# Designing a nanobody against an AbiEii/AbiGii family toxin

The target was a nucleotidyl transferase AbiEii/AbiGii toxin family protein from Amycolatopsis.

Target sequence: MYPLEDVVSDKICALYTGYGAGGVGTSTRYKDLVDLILIAVKSTLPGEFTHRIVHLEAERRRTTGTPVRFPDRFAAPGEDWTGGYAGAARGVGALPSDLRTLDGAFALADAFITPLVQPAPPPGLWYPSERTWR

Starting nanobody, numbered sequentially along the chain: EVQLVESGGGLVQPGGSLRLSCAASGSTSNIRYAAWYRQAPGKGRELVAGILSTGLTFYADSVKGRFTISRDNAKNTLYLQMNSLRPEDTAVYYCAFIENLSTGLYTDLYWGQGTLVTVSS

The two are predicted to dock like this:
């Protein structure tokens, strides 16, 4: 059984990994955000534990030469993400229809991801039915 | 369905020890996360210690070196060994389990009813 906390860590780090020469290219892994939104609507996660795993994995990647740069708040990794997210979300039956566009998913992504990329952990647990850390 | 029952709370003097147990009734096959939380009067609930199904553990800074979380999967029981207890450890202690319901992403969260730990002279 693979812990969802590790899955969240992998996908958040992948969202904010720089690519190409000097690490300046932005991620095009649109499905990783779709998968994070699916987790956010379905799964309970412990805040401090998940935050720790996210930051440990980011540091592990940086130490091995992968440039992971977290924003202060959730932001689309690049300019092509409006179309890219919508394309990856199309036909995902488990995904509520209002979450199949980046604009529709943005508030949930911010509520879920922003606390995990900040230096201080979110409190308590993620409650998917309430879409909050408490 | 799963019910969690804590035991082992009580009154203890500073410097003393207690061992909390959390027994799960019913069948639990896919527990991904098990943890102890506590809530002191007038405060929010805070994580004390947690353990993932992989065995990875986490402790709040305030309890590191004094408390030990462990899990007996055969008995579906979570333990918290609390040593060198201090008055600030006084709280209701709750166990929590997160169970994965299938190969999908849905989970259930279970809370115990809580057990009171009072550390006082």
């Amino acid at each position: 059984m693979y812990p969802l906390e590790d899955v969240v860590s992998d996908k958040i780090c992948a969202l904010y990994t720089g690519y190409g020469a000097g690490g300046v290219g932005t991620s095009t892994r649109y499905k990783d955000l779709v998968d994070l939104i699916l987790i956010a609507v379905k799964s309970t996660l412990p805040g401090e534990f998940t935050h720790r795993i996210v930051h440990l994995e980011a540091e592990r990647r940086r130490t091995t030469g992968t440039p992971v740069r977290f924003p202060d708040r959730f932001a689309a990794p690049g300019e092509d993400w409006t179309g890219g997210y919508a394309g990856a979300a199309r036909g995902v039956g488990a995904l509520p229809s209002d979450l199949r566009t980046l604009d529709g998913a943005f508030a949930l992504a911010d509520a879920f991801i922003t606390p995990l990329v900040q230096p201080a952990p979110p409190p308590g647990l993620w409650y998917p039915s309430e879409r909050t850390w408490r | 369905e799963v019910q969690l029952v804590e035991s082992g709370g009580g009154l203890v003097q500073p410097g003393g020890s207690l061992r909390l147990s959390c027994a799960a009734s019913g069948s639990t096959s896919n527990i991904r996360y098990a943890a102890w939380y506590r809530q002191a009067p007038g405060k929010g609930r805070e994580l004390v210690a947690g353990i993932l199904s992989t065995g990875l553990t986490f402790y709040a800074d305030s309890v590191k070196g004094r408390f030990t979380i462990s899990r007996d999967n055969a008995k579906n029981t979570l333990y918290l060994q609390m040593n060198s207890l201090r008055p600030e450890d006084t709280a209701v202690y709750y166990c929590a389990f997160i169970e994965n319901l299938s190969t999908g992403l849905y989970t259930d969260l279970y809370w115990g009813q809580g057990t009171l730990v009072t550390v006082s002279s």

No binding was measured for this account; every structure and outcome is a computed prediction.

## Side chains of CDR3 and CDR2

Step 1. Were the binder to take on T103E and L105Y in CDR3, the predicted result would be improved binding. Position 103 made no lasting contact as either residue. Y105 kept the leucine's packing against target L38, I39 and K42 and its backbone hydrogen bond to S43, while also reaching L4. The larger ring plausibly covered more of this mostly hydrophobic patch, although neither mutation was tested alone. Both were carried forward.

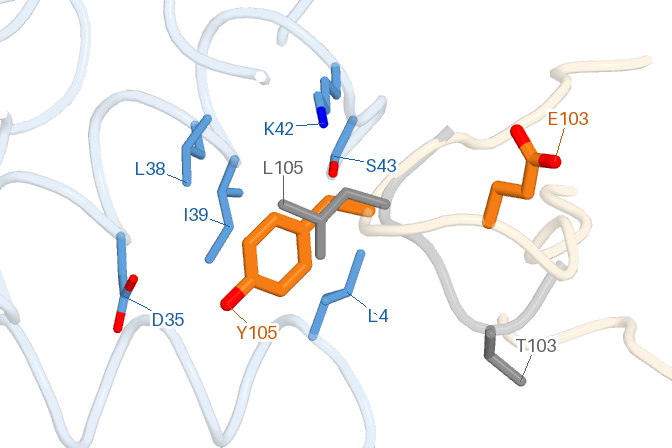
L105Y and T103E near target L4, L38, I39, K42 and S43, with old side chains in gray, new ones in orange and target residues in blue. Here and below, any dashes link polar atoms that lie close in one sampled model; a bond that most other predictions lack is treated as absent in the text.

Step 2. In the T54Y variant, the binder's predicted hold was weaker than that of the best design so far. T54, in CDR2, had rested against target P3, whereas the tyrosine only grazed P3, D6 and I53. The site may have suited a compact side chain, and threonine was retained.

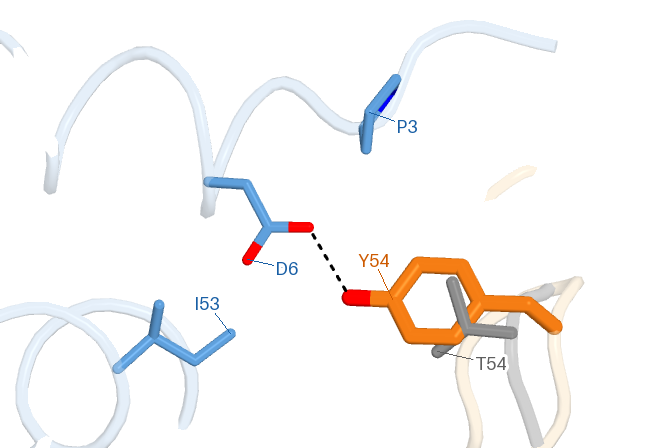
T54Y with target P3, D6 and I53.

Step 3. The model said that L56V, in CDR2, weakened the interface. Leucine had touched target F49 and I53, but valine reached only F49. It was probably too short to span both helix residues, and the mutation was dropped.

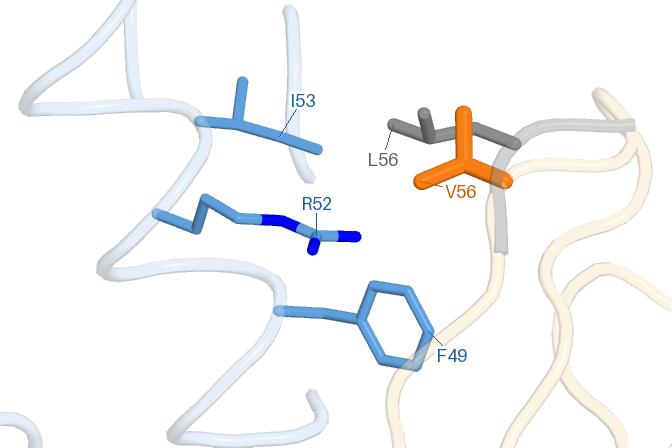
L56V with target F49, R52 and I53.

Step 4. With L109I in CDR3, the predicted result was a large loss of binding. Leucine had bridged target T44 and the strand residues L125 and Y127; isoleucine kept only T44. Binder R32 also lost packing against target P3 and E5. Since the two isomers are similarly hydrophobic, shape was the likely cause, and leucine stayed.

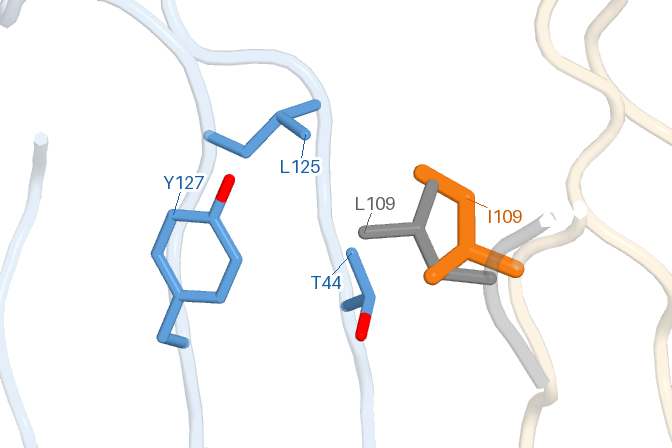
L109I with target T44, L125 and Y127.

## CDR3 and its neighbouring loops

Step 5. In the variant combining Y33V in CDR1 with Y105I, the computed hold was far weaker. Binder Y33 had lain against target P46 and F49, and Y105 across the patch around L38. With both rings gone, the model could not place the binder reliably. Lost aromatic surface was a plausible cause, but the effects could not be separated. Both tyrosines stayed.

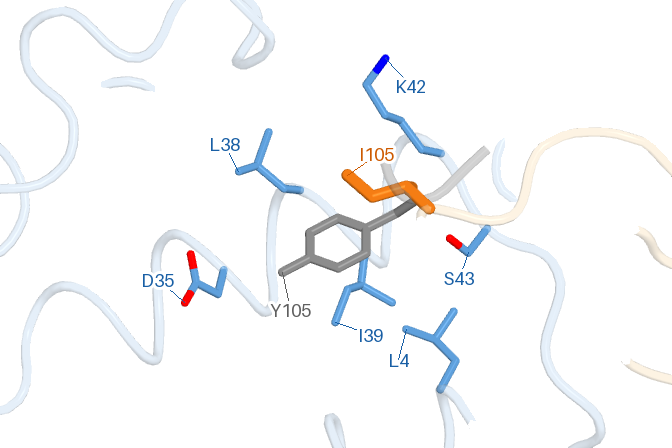
Y105I with target L4, D35, L38, I39, K42 and S43.

Step 6. According to the model, F58T in CDR2 together with I98V in CDR3 weakened the interface. F58 had packed against target E48 and F49. Threonine kept F49 and formed hydrogen bonds to E48 and R52, while V98 still touched target T44. Binder L47 and R32, however, lost packing. The new polar contacts apparently did not make up for the smaller nonpolar surface, and the pair was discarded.

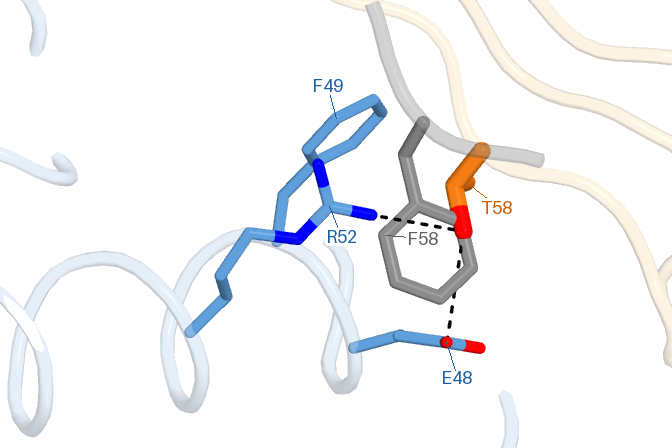
F58T with target E48, F49 and R52.

Step 7. Introducing I98K and Y106D in CDR3 brought a large predicted loss of binding. I98 had leaned on target T44 and Y106 on K42, but the variant had no dependable binding orientation. Burying a charge is costly, which may have mattered at position 98, though either mutation could have been responsible. Neither was kept.

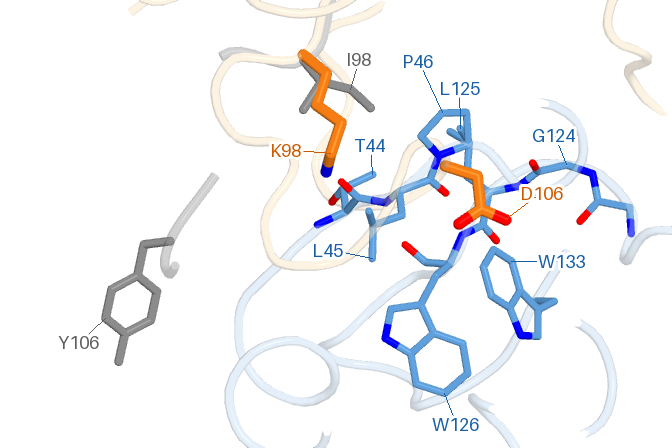
I98K and Y106D laid onto the earlier design's pose, with target T44, L45, P46, L125 and W126 among the residues drawn.

Step 8. In the variant with T57A in CDR2 and Y105T, the predicted hold was much weaker. The backbone hydrogen bond from binder position 57 to target R52 disappeared, and T105 kept none of the tyrosine's contacts. Binder L101 now met target K42 and binder D108 hydrogen-bonded to T44, suggesting that CDR3 had shifted. Both mutations were rejected.

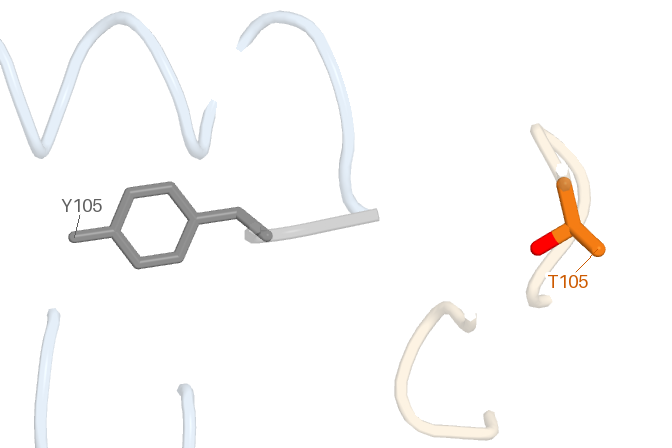
Y105T with the old binder laid onto the new pose, where no target residue is close enough to be drawn.

Step 9. The model said that L56P with Y105S greatly weakened the interface. Both removed side chains that had covered hydrophobic parts of the target's helices, and no trustworthy complex emerged. Proline may also have distorted CDR2. The pair was dropped. Every replacement of Y105 had fared badly, though always alongside another mutation.

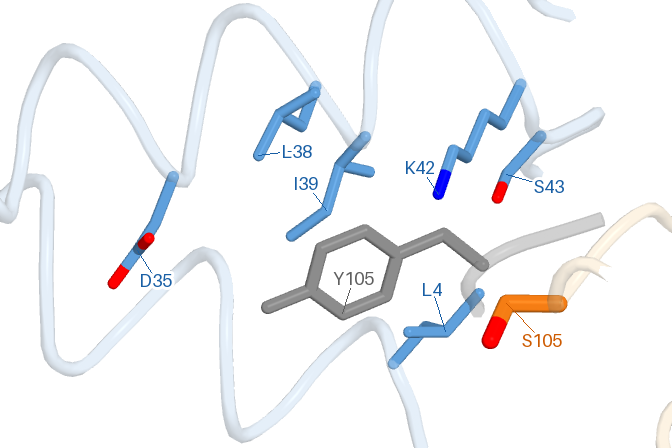
Y105S with target L4, D35, L38, I39, K42 and S43.

## CDR2 and the target helix around F49

Step 10. Were the binder to take on L52F and L56I, both in CDR2, a loss of binding would be expected. F52 kept the contact with target F49 and added Y2 and E5. I56, however, left F49 and I53 and merely brushed Y2, while binder Y33 also lost F49. Contacts gained near the target's N-terminus seemed a poor exchange for those on the helix, so both leucines were retained.

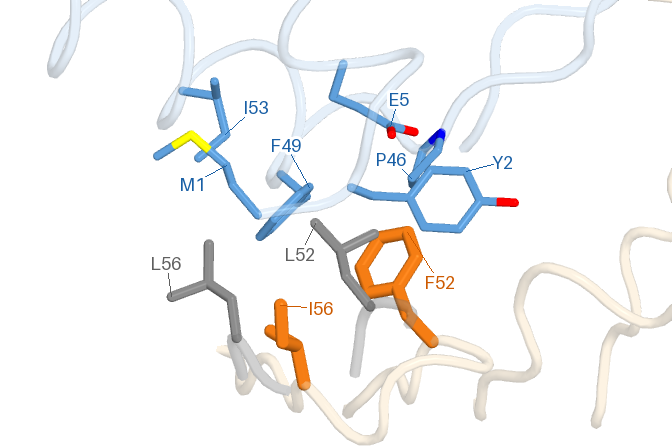
L52F and L56I with target Y2, E5, P46, F49 and I53.

Step 11. In the L56R variant, the binder's predicted hold was stronger. Arginine preserved the packing against target F49 and I53 and added a salt bridge to D6. Its long hydrocarbon stem could evidently stand in for leucine while its charged tip reached the acid. This fitted the idea that valine and isoleucine, which branch close to the backbone, had the wrong reach or shape. L56R was carried forward.

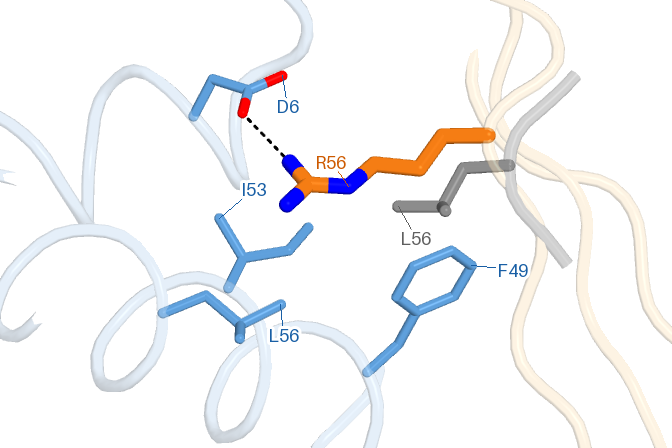
Binder mutation L56R with the target's D6, F49, I53 and L56.

Step 12. The model said that F58L with Y106G strengthened the interface. L58 still packed against target E48 and F49 but gave up a contact that phenylalanine had made with R52 in the preceding design. G106 retained only a glancing contact with target K42. The contacts did not explain the gain, although they showed that neither ring was essential. Both mutations joined the best design so far.

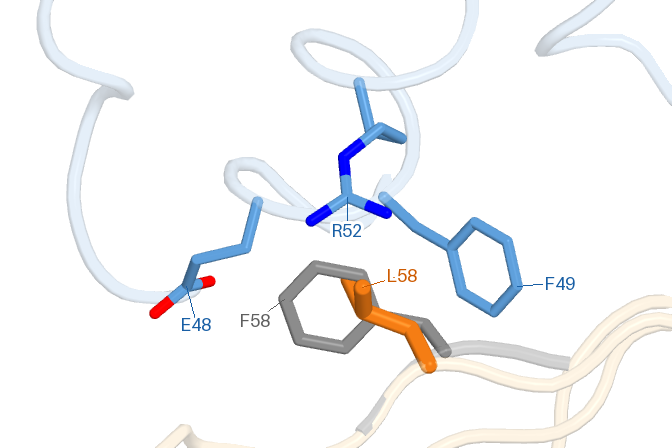
F58L with target E48, F49 and R52.

Step 13. With T57I, predicted binding was about unchanged. In this background, threonine and isoleucine alike only skimmed target F49, so the added hydrophobicity probably had little to act on. T57 stayed.

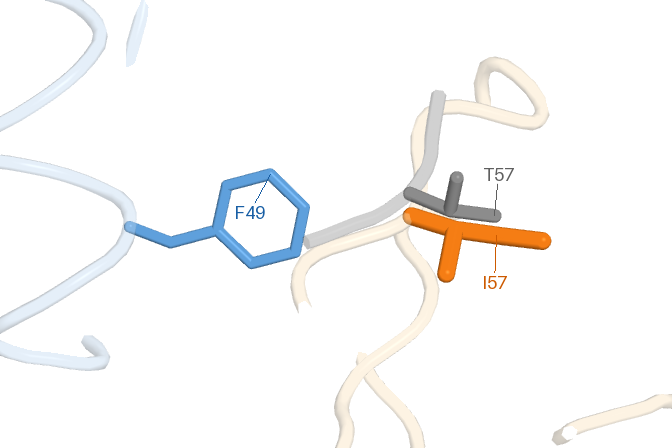
T57I with target F49.

## CDR1, CDR2 and the target's charged residues

Step 14. In the variant with R32G in CDR1 and L58D, the computed hold was weaker. R32 had packed against target P3, L4 and E5, formed a salt bridge with E5 and donated a hydrogen bond to the T44 backbone. Glycine did none of this. D58 gained a salt bridge to target R52 but lost contact with E48. The new ion pair did not offset the combined losses, and neither mutation was kept.

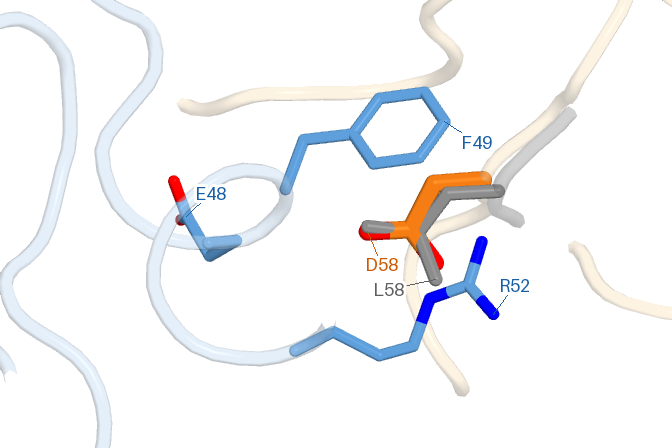
L58D with target E48, F49 and R52.

Step 15. The model said that R32F with T54I weakened the interface. F32 lay against target E5 and P46 but could supply neither the salt bridge nor the hydrogen bond, and I54 lost the contact with target P3. Either change could have contributed, and both were discarded.

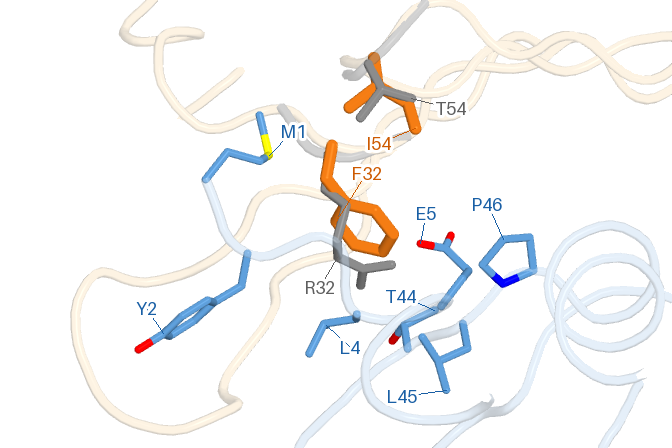
R32F and T54I with target Y2, L4, E5, T44 and P46 among the residues drawn.

## The interface as a whole

The best design overall came from step 12 and carried L56R, F58L, T103E, L105Y and Y106G. It was predicted to bind far better than the starting nanobody, with a confidently modelled interface.

Final sequence: EVQLVESGGGLVQPGGSLRLSCAASGSTSNIRYAAWYRQAPGKGRELVAGILSTGRTLYADSVKGRFTISRDNAKNTLYLQMNSLRPEDTAVYYCAFIENLSEGYGTDLYWGQGTLVTVSS

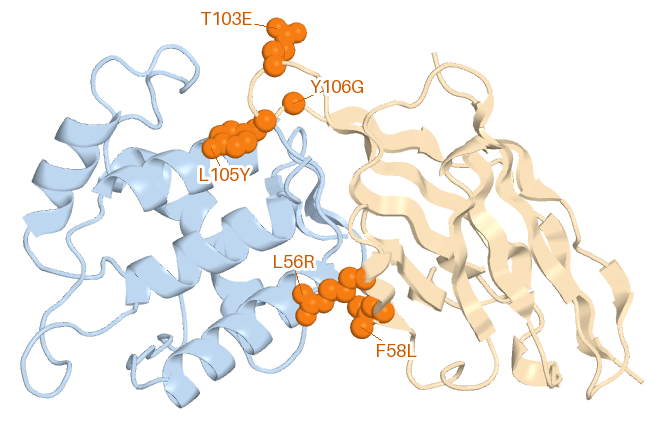
The final complex, with the target in pale blue, the binder in pale orange and side chains that differ from the start as orange spheres.

The predictions favored a broad nonpolar surface supported by a few polar contacts. In CDR3, they favored tyrosine at 105 against target L4, L38, I39 and K42, and leucine at 109 across T44, L125 and Y127. Binder I98 and T107 also held the target loop around T44, whereas position 106 needed no side chain.

Target F49 was best surrounded by binder Y33, L52, R56 and L58. Arginine was preferred at 56, although only its F49 contact persisted in the final model, leaving the D6 salt bridge uncertain. Arginine was also favored at 32, facing target E5 and the T44 backbone, as was threonine at 54 beside target P3.

The clearest changes to avoid were isoleucine at 109, valine at 56 and tyrosine at 54, each unfavorable on its own. Paired mutations also argued, less directly, against shrinking Y105, removing R32, placing a charge at 98 or making position 58 small and polar.